Designing an antibody against a bacterial asparagine synthetase

The target is asparagine synthetase from Gammaproteobacteria, and the sequence used here may represent just one domain of it.

Target sequence: MSRVHYFLIPFLIQLAACQTLGEHTRAESLENILRSYEASIRWTSGQQAYNFLPPDHKDKEYKPVSKNIRVTHYEVVQGPTMLGEDKAIQTAVIQYVLQDSQILKEIIDKQEWRYDEEGEVWHLYSPVPTFN

The binder is an antibody Fv, with residues numbered sequentially along each chain.

Starting design: VH: QVQLQQSGADLVRPGASVKLSCTASGFNFDDLLLHWVKQRPEQGLEWIGRIIPDLGITKYAPKFQDKATLTADTSSNTAYLQLSSLTSEDTAVYYCGRLVGDPSWGQGTTLTVSS VL: DIVMTQSQKLMSTSVGDRVSITCKASQIIDENLAWYQQKPGQSPKPLIYLASIRHTGVPDRFTGSGSGTDFTLTINNVQSDDLADYFCLQWGIPPLTFGAGTKLELK

Co-folded model of the target and the binder:
């Protein structure tokens, strides 16, 4: 009882701590990716946002980003919300200016993110926004 | 062009509730952040909050968190501002508006709270 | 909450003058500032957004300038139609907040 109980108790505590650290690390990975994604939208007008797609989606979904676009605002308005252990959703509002006409526009970006267990990375499974 | 038509002037008693409406035309509701603003002569303009109608996502100014409720009916392109537990401080003109893109404001609804 | 301060509540002017209306934010809001014009009994009308961009149909005698915390609306060659209340709005950091307004009237 005592030796087996003490071994099992510390082992179960370590397993729970590892699972908690794993969940925290995956949540930290999501937070970091979402921050990098925001930067790709704000500072590259979405040109670098295509790097967040799964590798087999990038060429199919790529659209050239116009130099006529300047993103002026990015705000997460809902989420991120985990759906199970490997999916997250988030909604952001993006504002941008058409530089030739000086028209300010606003879109709602509904994002879906999925965790790739093999690569240990989150990928974007919703379209990269088009700024027209 | 975006057009926003608001409900008509209303006179209500203290302690009641009221529901003001704002009907949009000329754009798709799923591309809209709709804002509500209160205006009183001596206190100026105050932001009440905003709604994303097709998602039901709301944000309120802290001052209005317990006073106002924003809802929308996307089938009728209509947003609503409900004000509860009315007092004389709620006497104001209320505007709905889009502040970004094609900025547009409704014509305003005058609410008078009087015994 | 970000406080938007318009230090001048009333400005008296004459047709043809140049006037400058100021708005100061209590925190950095970058360029996320708009200017509105309002006449009695009317809803606010947009003039300037992103601190310096004129809204469609706004005469070029209206100019906006500034970034960060200090912003100015300048009206050159004031016309009688320009007599109104003018106020700023920030949307950089929720909740959205307005300046108290500056009334422009004839001398």

The site lies on the target's strands, between Arg70 and Gln78 and between Thr91 and Lys110. It mixes nonpolar side chains, such as Val93, Val97, Leu104 and Ile108, with polar and charged ones. At the start, heavy-chain Arg50, heavy-chain Asp54 and light-chain Glu31 form salt bridges with the target's Glu75, Lys110 and Arg70, respectively. All structures and outcomes here are computed, and none has been confirmed by experiment.

Can you say whether heavy-chain Ile52 to Asn, with light-chain Ile53 to Leu, raises binding? It doesn't; predicted binding falls sharply. These isoleucines, each in its chain's second binding loop, originally rest against the target's Ile108 and Gln102, respectively. The variant has no reliable pose, so its contacts are unknown. Polar Asn may be a poor partner for Ile108, but either substitution could be responsible.

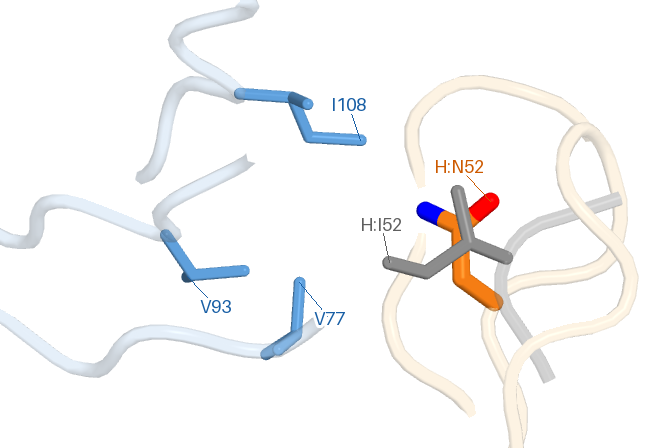
Heavy-chain Ile52 to Asn near the target's Val77, Val93 and Ile108, with the old side chain gray, the new one orange and target residues blue. Dashes in these pictures mark polar contacts in a single prediction; the text follows the consensus of the predictions, so the two can differ.

Which direction does binding move with heavy-chain Leu55 to Trp and light-chain Pro94 to Phe? Steeply downward, in the prediction. In the starting design, Leu55 lies against the target's Lys110, and Pro94, in the third light-chain loop, against its Glu75. Again the variant cannot be placed with confidence. Large rings might crowd these spots, and losing proline might loosen the loop.

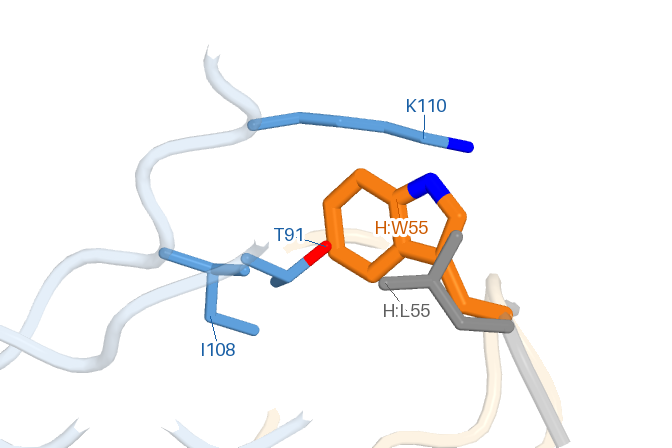
Heavy-chain Leu55 to Trp, with the target's Thr91, Ile108 and Lys110.

Does light-chain Gly92 to Leu make this binder stickier to the target? No, it is predicted to be about equally sticky. Gly and Leu both only graze the target's His73, so the added bulk seems to find little to hold. Light-chain Tyr49 gains a hydrogen bond to the backbone of the target's Leu104, and light-chain Trp91 packs against that leucine, without evident benefit. The starting design stays.

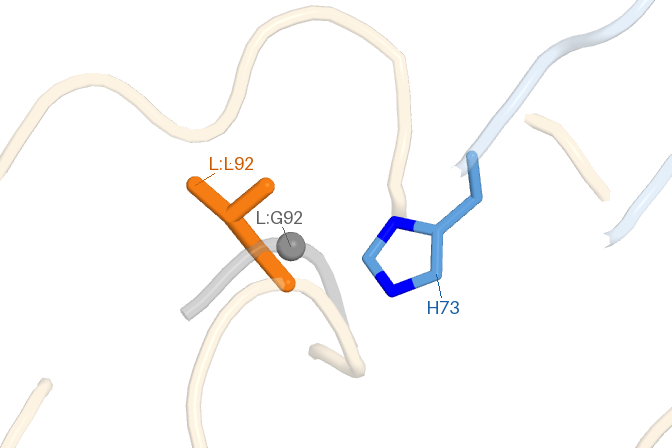
Light-chain Gly92 to Leu, with the target's His73.

Do heavy-chain Asp31 to Asn and light-chain Asn32 to Leu raise binding? They do, by the prediction, and this becomes the best design so far. Both sit in first binding loops. Light-chain Asn32 only brushes the target's Thr72 and His73, whereas Leu packs against His73, whose ring can suit a nonpolar neighbor. Heavy-chain residue 31 shifts its faint contact from the target's Glu106 to Ile108 and sheds a charge that Glu106 may repel. Either change could help, and both are carried forward.

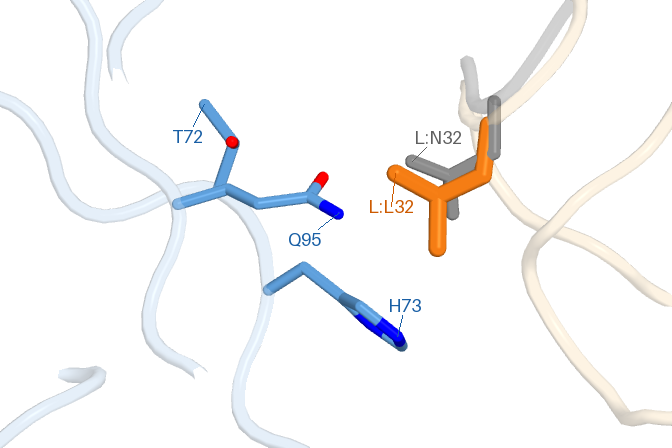
Light-chain Asn32 to Leu, with the target's Thr72, His73 and Gln95.

Which way does binding move with light-chain Tyr49 to Met? Upward, as modelled, so Met is kept. This framework position gives up a hydrogen bond to the backbone of the target's Gln102 but still packs on Leu104. Heavy-chain Asp102 gains a backbone-to-backbone hydrogen bond with the target's Leu104 and a salt bridge with Lys105, while light-chain Ile53 reaches Val97. Some packing on the target's Glu75, Glu106 and Ile108 is lost. The slimmer, flexible Met may let the binder settle differently against the strands.

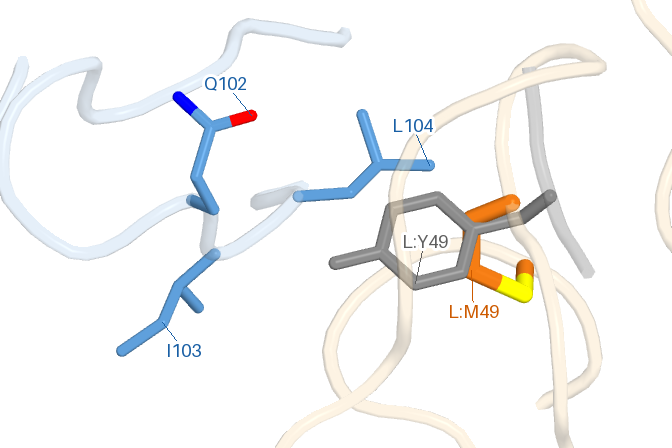
Light-chain Tyr49 to Met, with the target's Gln102, Ile103 and Leu104.

Does light-chain Ile53 to Gln make the binder stickier? No, it is predicted to be less sticky, and Ile stays. Ile touches both Val97 and Gln102 on the target, while Gln keeps only Gln102. The salt bridge from heavy-chain Asp102 to the target's Lys105 also disappears. A polar amide probably suits Val97 less well than a branched hydrocarbon does.

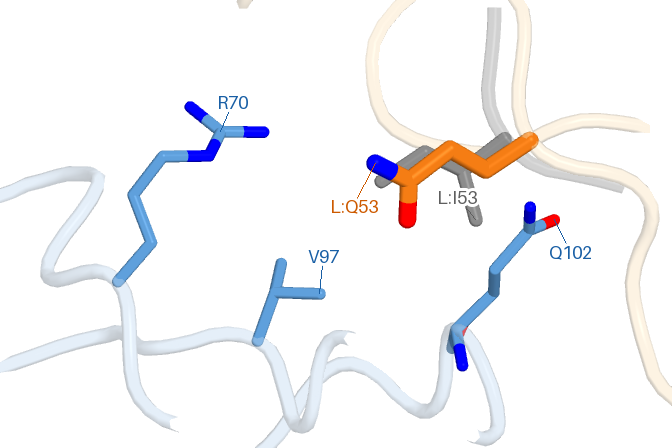
Light-chain Ile53 to Gln, with the target's Arg70, Val97 and Gln102.

Can you say whether light-chain Glu31 to Asp, with light-chain Ile53 to Arg, raises binding? It doesn't; computed binding is far weaker. The shorter Asp retains the salt bridge to the target's Arg70. Arg53, like Gln before it, keeps the target's Gln102 but misses Val97, and the bridge to Lys105 goes again. Among other shifts, light-chain Leu32 slips from the target's His73 to Thr72. This casts suspicion on Arg53 without clearing Asp31.

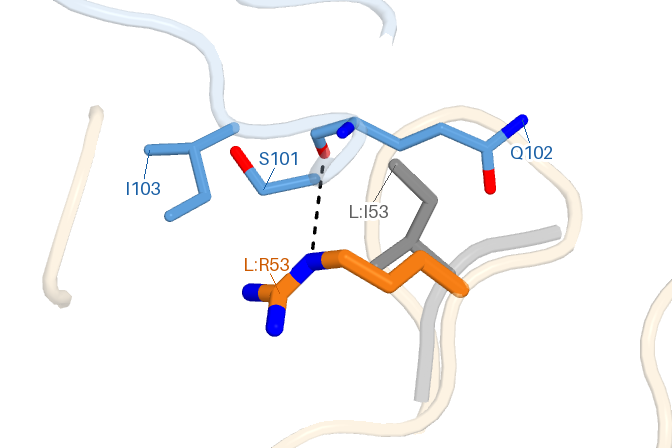
Light-chain Ile53 to Arg, with the old binder overlaid on the new pose beside the target's Ser101, Gln102 and Ile103.

Where does binding go with light-chain Leu32 to Ile and light-chain Ile53 to His? Far downward, the prediction says. Ile32 loses Leu's packing on the target's His73 and only skims Thr72, perhaps because it branches closer to the backbone. His53 keeps the target's Gln102 but loses Val97, and heavy-chain Asp102 lets go of both Leu104 and Lys105. The blame cannot be divided, though every polar replacement at light-chain 53 has accompanied a decline.

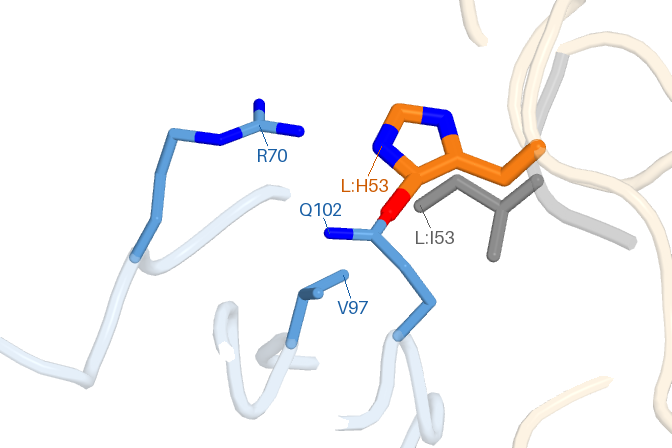
Light-chain Ile53 to His, with the target's Arg70, Val97 and Gln102.

Do heavy-chain Leu55 to Trp and heavy-chain Val100 to Asp make the binder stickier? No, it is expected to be much less sticky. Beforehand, Leu55 rests on the target's Lys110, and Val100, in the third heavy-chain loop, on Gln95 and Leu104. No dependable pose emerges afterward. Asp would bring a charge against the target's nonpolar Leu104 and near its acidic Glu106, but Trp55 also appears in an earlier setback and may contribute.

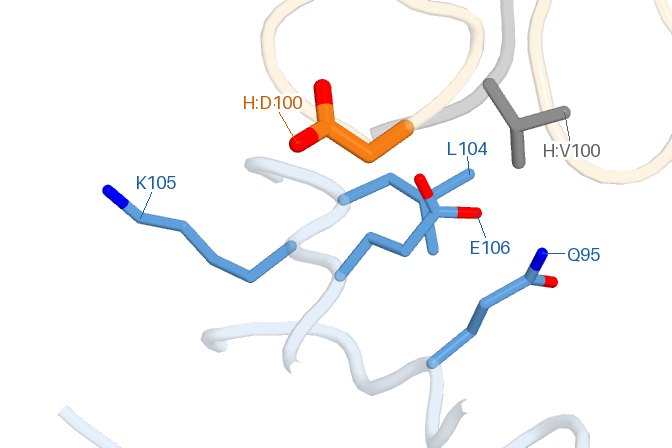
Heavy-chain Val100 to Asp, overlaid on the earlier design's pose with the target's Gln95, Leu104, Lys105 and Glu106.

Does heavy-chain Asn28 to Thr raise binding? It doesn't; predicted binding is essentially flat. Neither side chain makes lasting contact with the target from this spot in the first heavy-chain loop, which probably explains the indifference. Asn is retained.

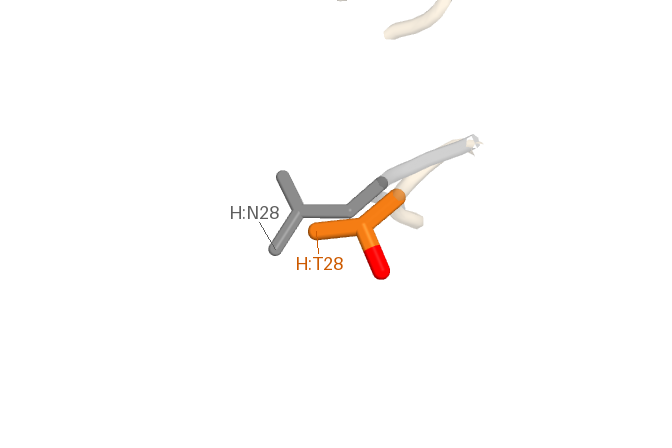
Heavy-chain Asn28 to Thr, with no target residue near enough to draw.

Which direction does binding move with heavy-chain Leu55 to Asp and heavy-chain Ile57 to Val? Downward, in the model. Asp might seem a natural partner for the target's Lys110, yet it hardly reaches the residue that Leu packs against. The smaller Val keeps the target's Gln78 but loses Thr91. Heavy-chain Arg50 also loses its salt bridge to the target's Glu75, and heavy-chain Val100 leaves Leu104. Together, the substitutions appear to strip useful packing from the second heavy-chain loop.

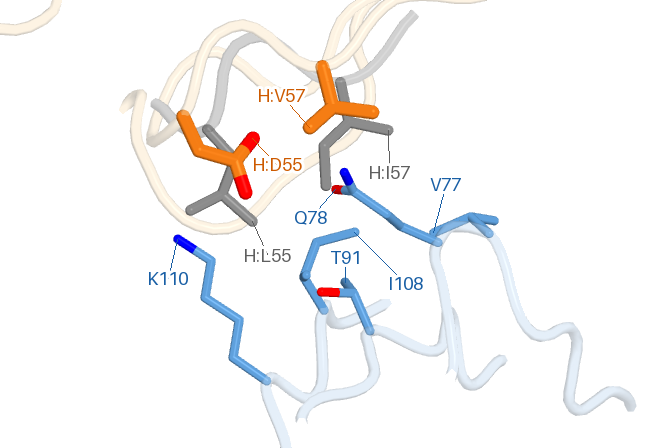
Heavy-chain Ile57 to Val and Leu55 to Asp, with the target's Val77, Gln78, Thr91, Ile108 and Lys110.

Is the binder stickier with heavy-chain Ile57 to Tyr and light-chain Trp91 to Leu? No, it is modelled as far less sticky. Tyr preserves Ile's contacts with the target's Gln78 and Thr91. Trp91 packs on the target's Gln95 and hydrogen-bonds to it, whereas Leu, with no ring or side-chain donor, makes no stable contact. Heavy-chain Asp102 also loses its links to the target's Leu104 and Lys105, though heavy-chain Gly101 takes over the backbone bond. Losing Trp is the likelier cause, but neither substitution is tested alone.

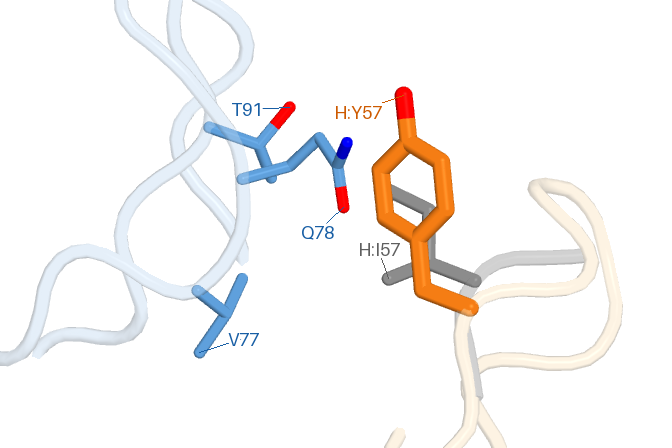
Heavy-chain Ile57 to Tyr, with the target's Val77, Gln78 and Thr91.

Can you say whether heavy-chain Gly101 to Glu, with light-chain Gly92 to Lys, raises binding? It does in the prediction, and both enter the best design so far. Gly101 merely skirts the target's Leu104, Lys105 and Glu106. Glu packs along Lys105, pairs with its positive charge and hydrogen-bonds to the backbone of Glu106. Lys92, like Gly, only grazes the target's His73. Elsewhere, packing on the target's Val77 and Glu106 grows, while heavy-chain Asp54 loses its bridge to Lys110 and heavy-chain Asp102 its backbone bond to Leu104. The contacts point toward Glu101, though its share is not isolated.

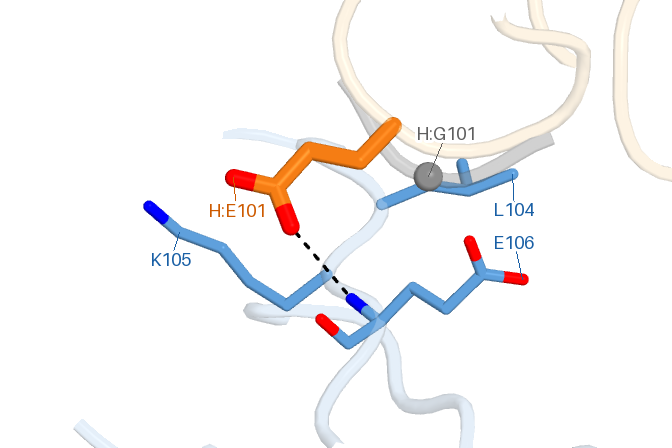
Heavy-chain Gly101 to Glu, with the target's Leu104, Lys105 and Glu106.

Which way does binding move with light-chain Asp30 to Gly? Nowhere; the computed binding stays about level. Although it neighbors light-chain Glu31, this position has no persistent contact with the target as either residue, so its charge seems dispensable. Asp stays.

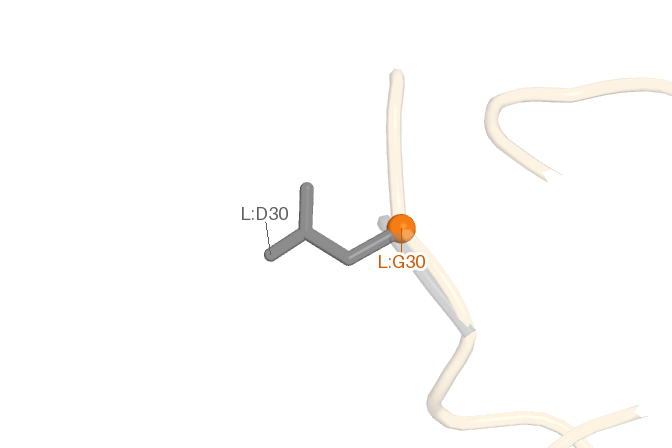
Light-chain Asp30 to Gly, with no target residue close enough to show.

Do heavy-chain Arg50 to Gly and light-chain Leu50 to Gly make the binder stickier? No, predicted stickiness drops greatly. Removing Arg removes its salt bridge to the target's Glu75, although heavy-chain Lys59 forms one instead. Removing Leu gives up packing on the target's Thr72, leaving only a faint touch on Leu104. Heavy-chain Leu33 also comes away from the target's Val93 and Ile108, and heavy-chain Val100 from Glu106. The glycines probably leave gaps that a substitute salt bridge cannot offset.

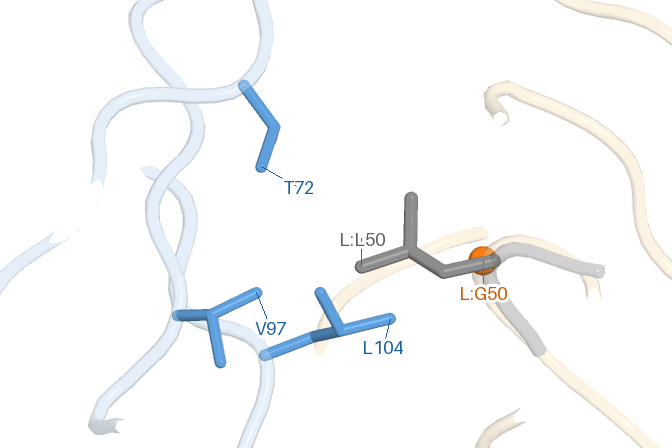
Light-chain Leu50 to Gly, with the target's Thr72, Val97 and Leu104.

The best design overall carries heavy-chain Asp31 to Asn and Gly101 to Glu, plus light-chain Asn32 to Leu, Tyr49 to Met and Gly92 to Lys. It is predicted to bind far better than the starting design, with a confidently modelled interface.

Final design: VH: QVQLQQSGADLVRPGASVKLSCTASGFNFDNLLLHWVKQRPEQGLEWIGRIIPDLGITKYAPKFQDKATLTADTSSNTAYLQLSSLTSEDTAVYYCGRLVEDPSWGQGTTLTVSS VL: DIVMTQSQKLMSTSVGDRVSITCKASQIIDELLAWYQQKPGQSPKPLIMLASIRHTGVPDRFTGSGSGTDFTLTINNVQSDDLADYFCLQWKIPPLTFGAGTKLELK

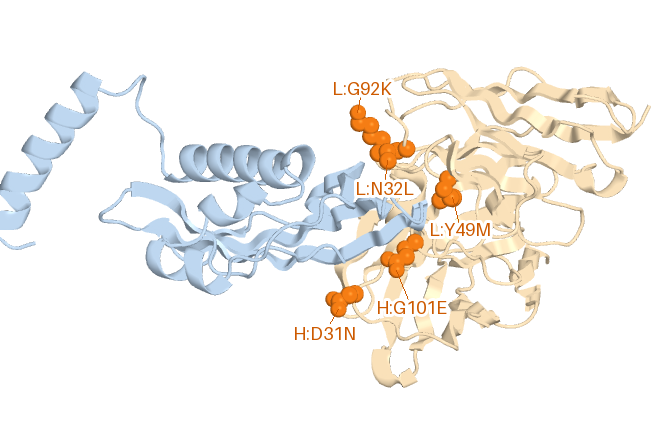
The whole final complex, with the target pale blue, the binder pale orange and the side chains that differ from the start as orange spheres.

For this target, the predictions favor medium-sized nonpolar side chains laid across the strands. Heavy-chain Leu33, Ile52, Leu55, Ile57 and Val100 cover a surface that includes the target's Val77, Val93, Leu104, Ile108 and Lys110. Light-chain Leu32 meets the target's His73, Leu50 its Thr72, and Ile53 its Gln102 and Leu104. At light-chain 49, Met is preferred to Tyr.

The favored polar contacts pair heavy-chain Arg50 with the target's Glu75, heavy-chain Glu101 with Lys105, light-chain Glu31 with Arg70, and light-chain Trp91 with Gln95. Heavy-chain 28 and light-chain 30 and 92 appear tolerant of change. The clearest thing to avoid is a polar residue at light-chain 53. Paired substitutions also caution against Trp or Asp at heavy-chain 55, polar residues at heavy-chain 52 and 100, Phe at light-chain 94, and shrinking light-chain Trp91 or position 50 of either chain.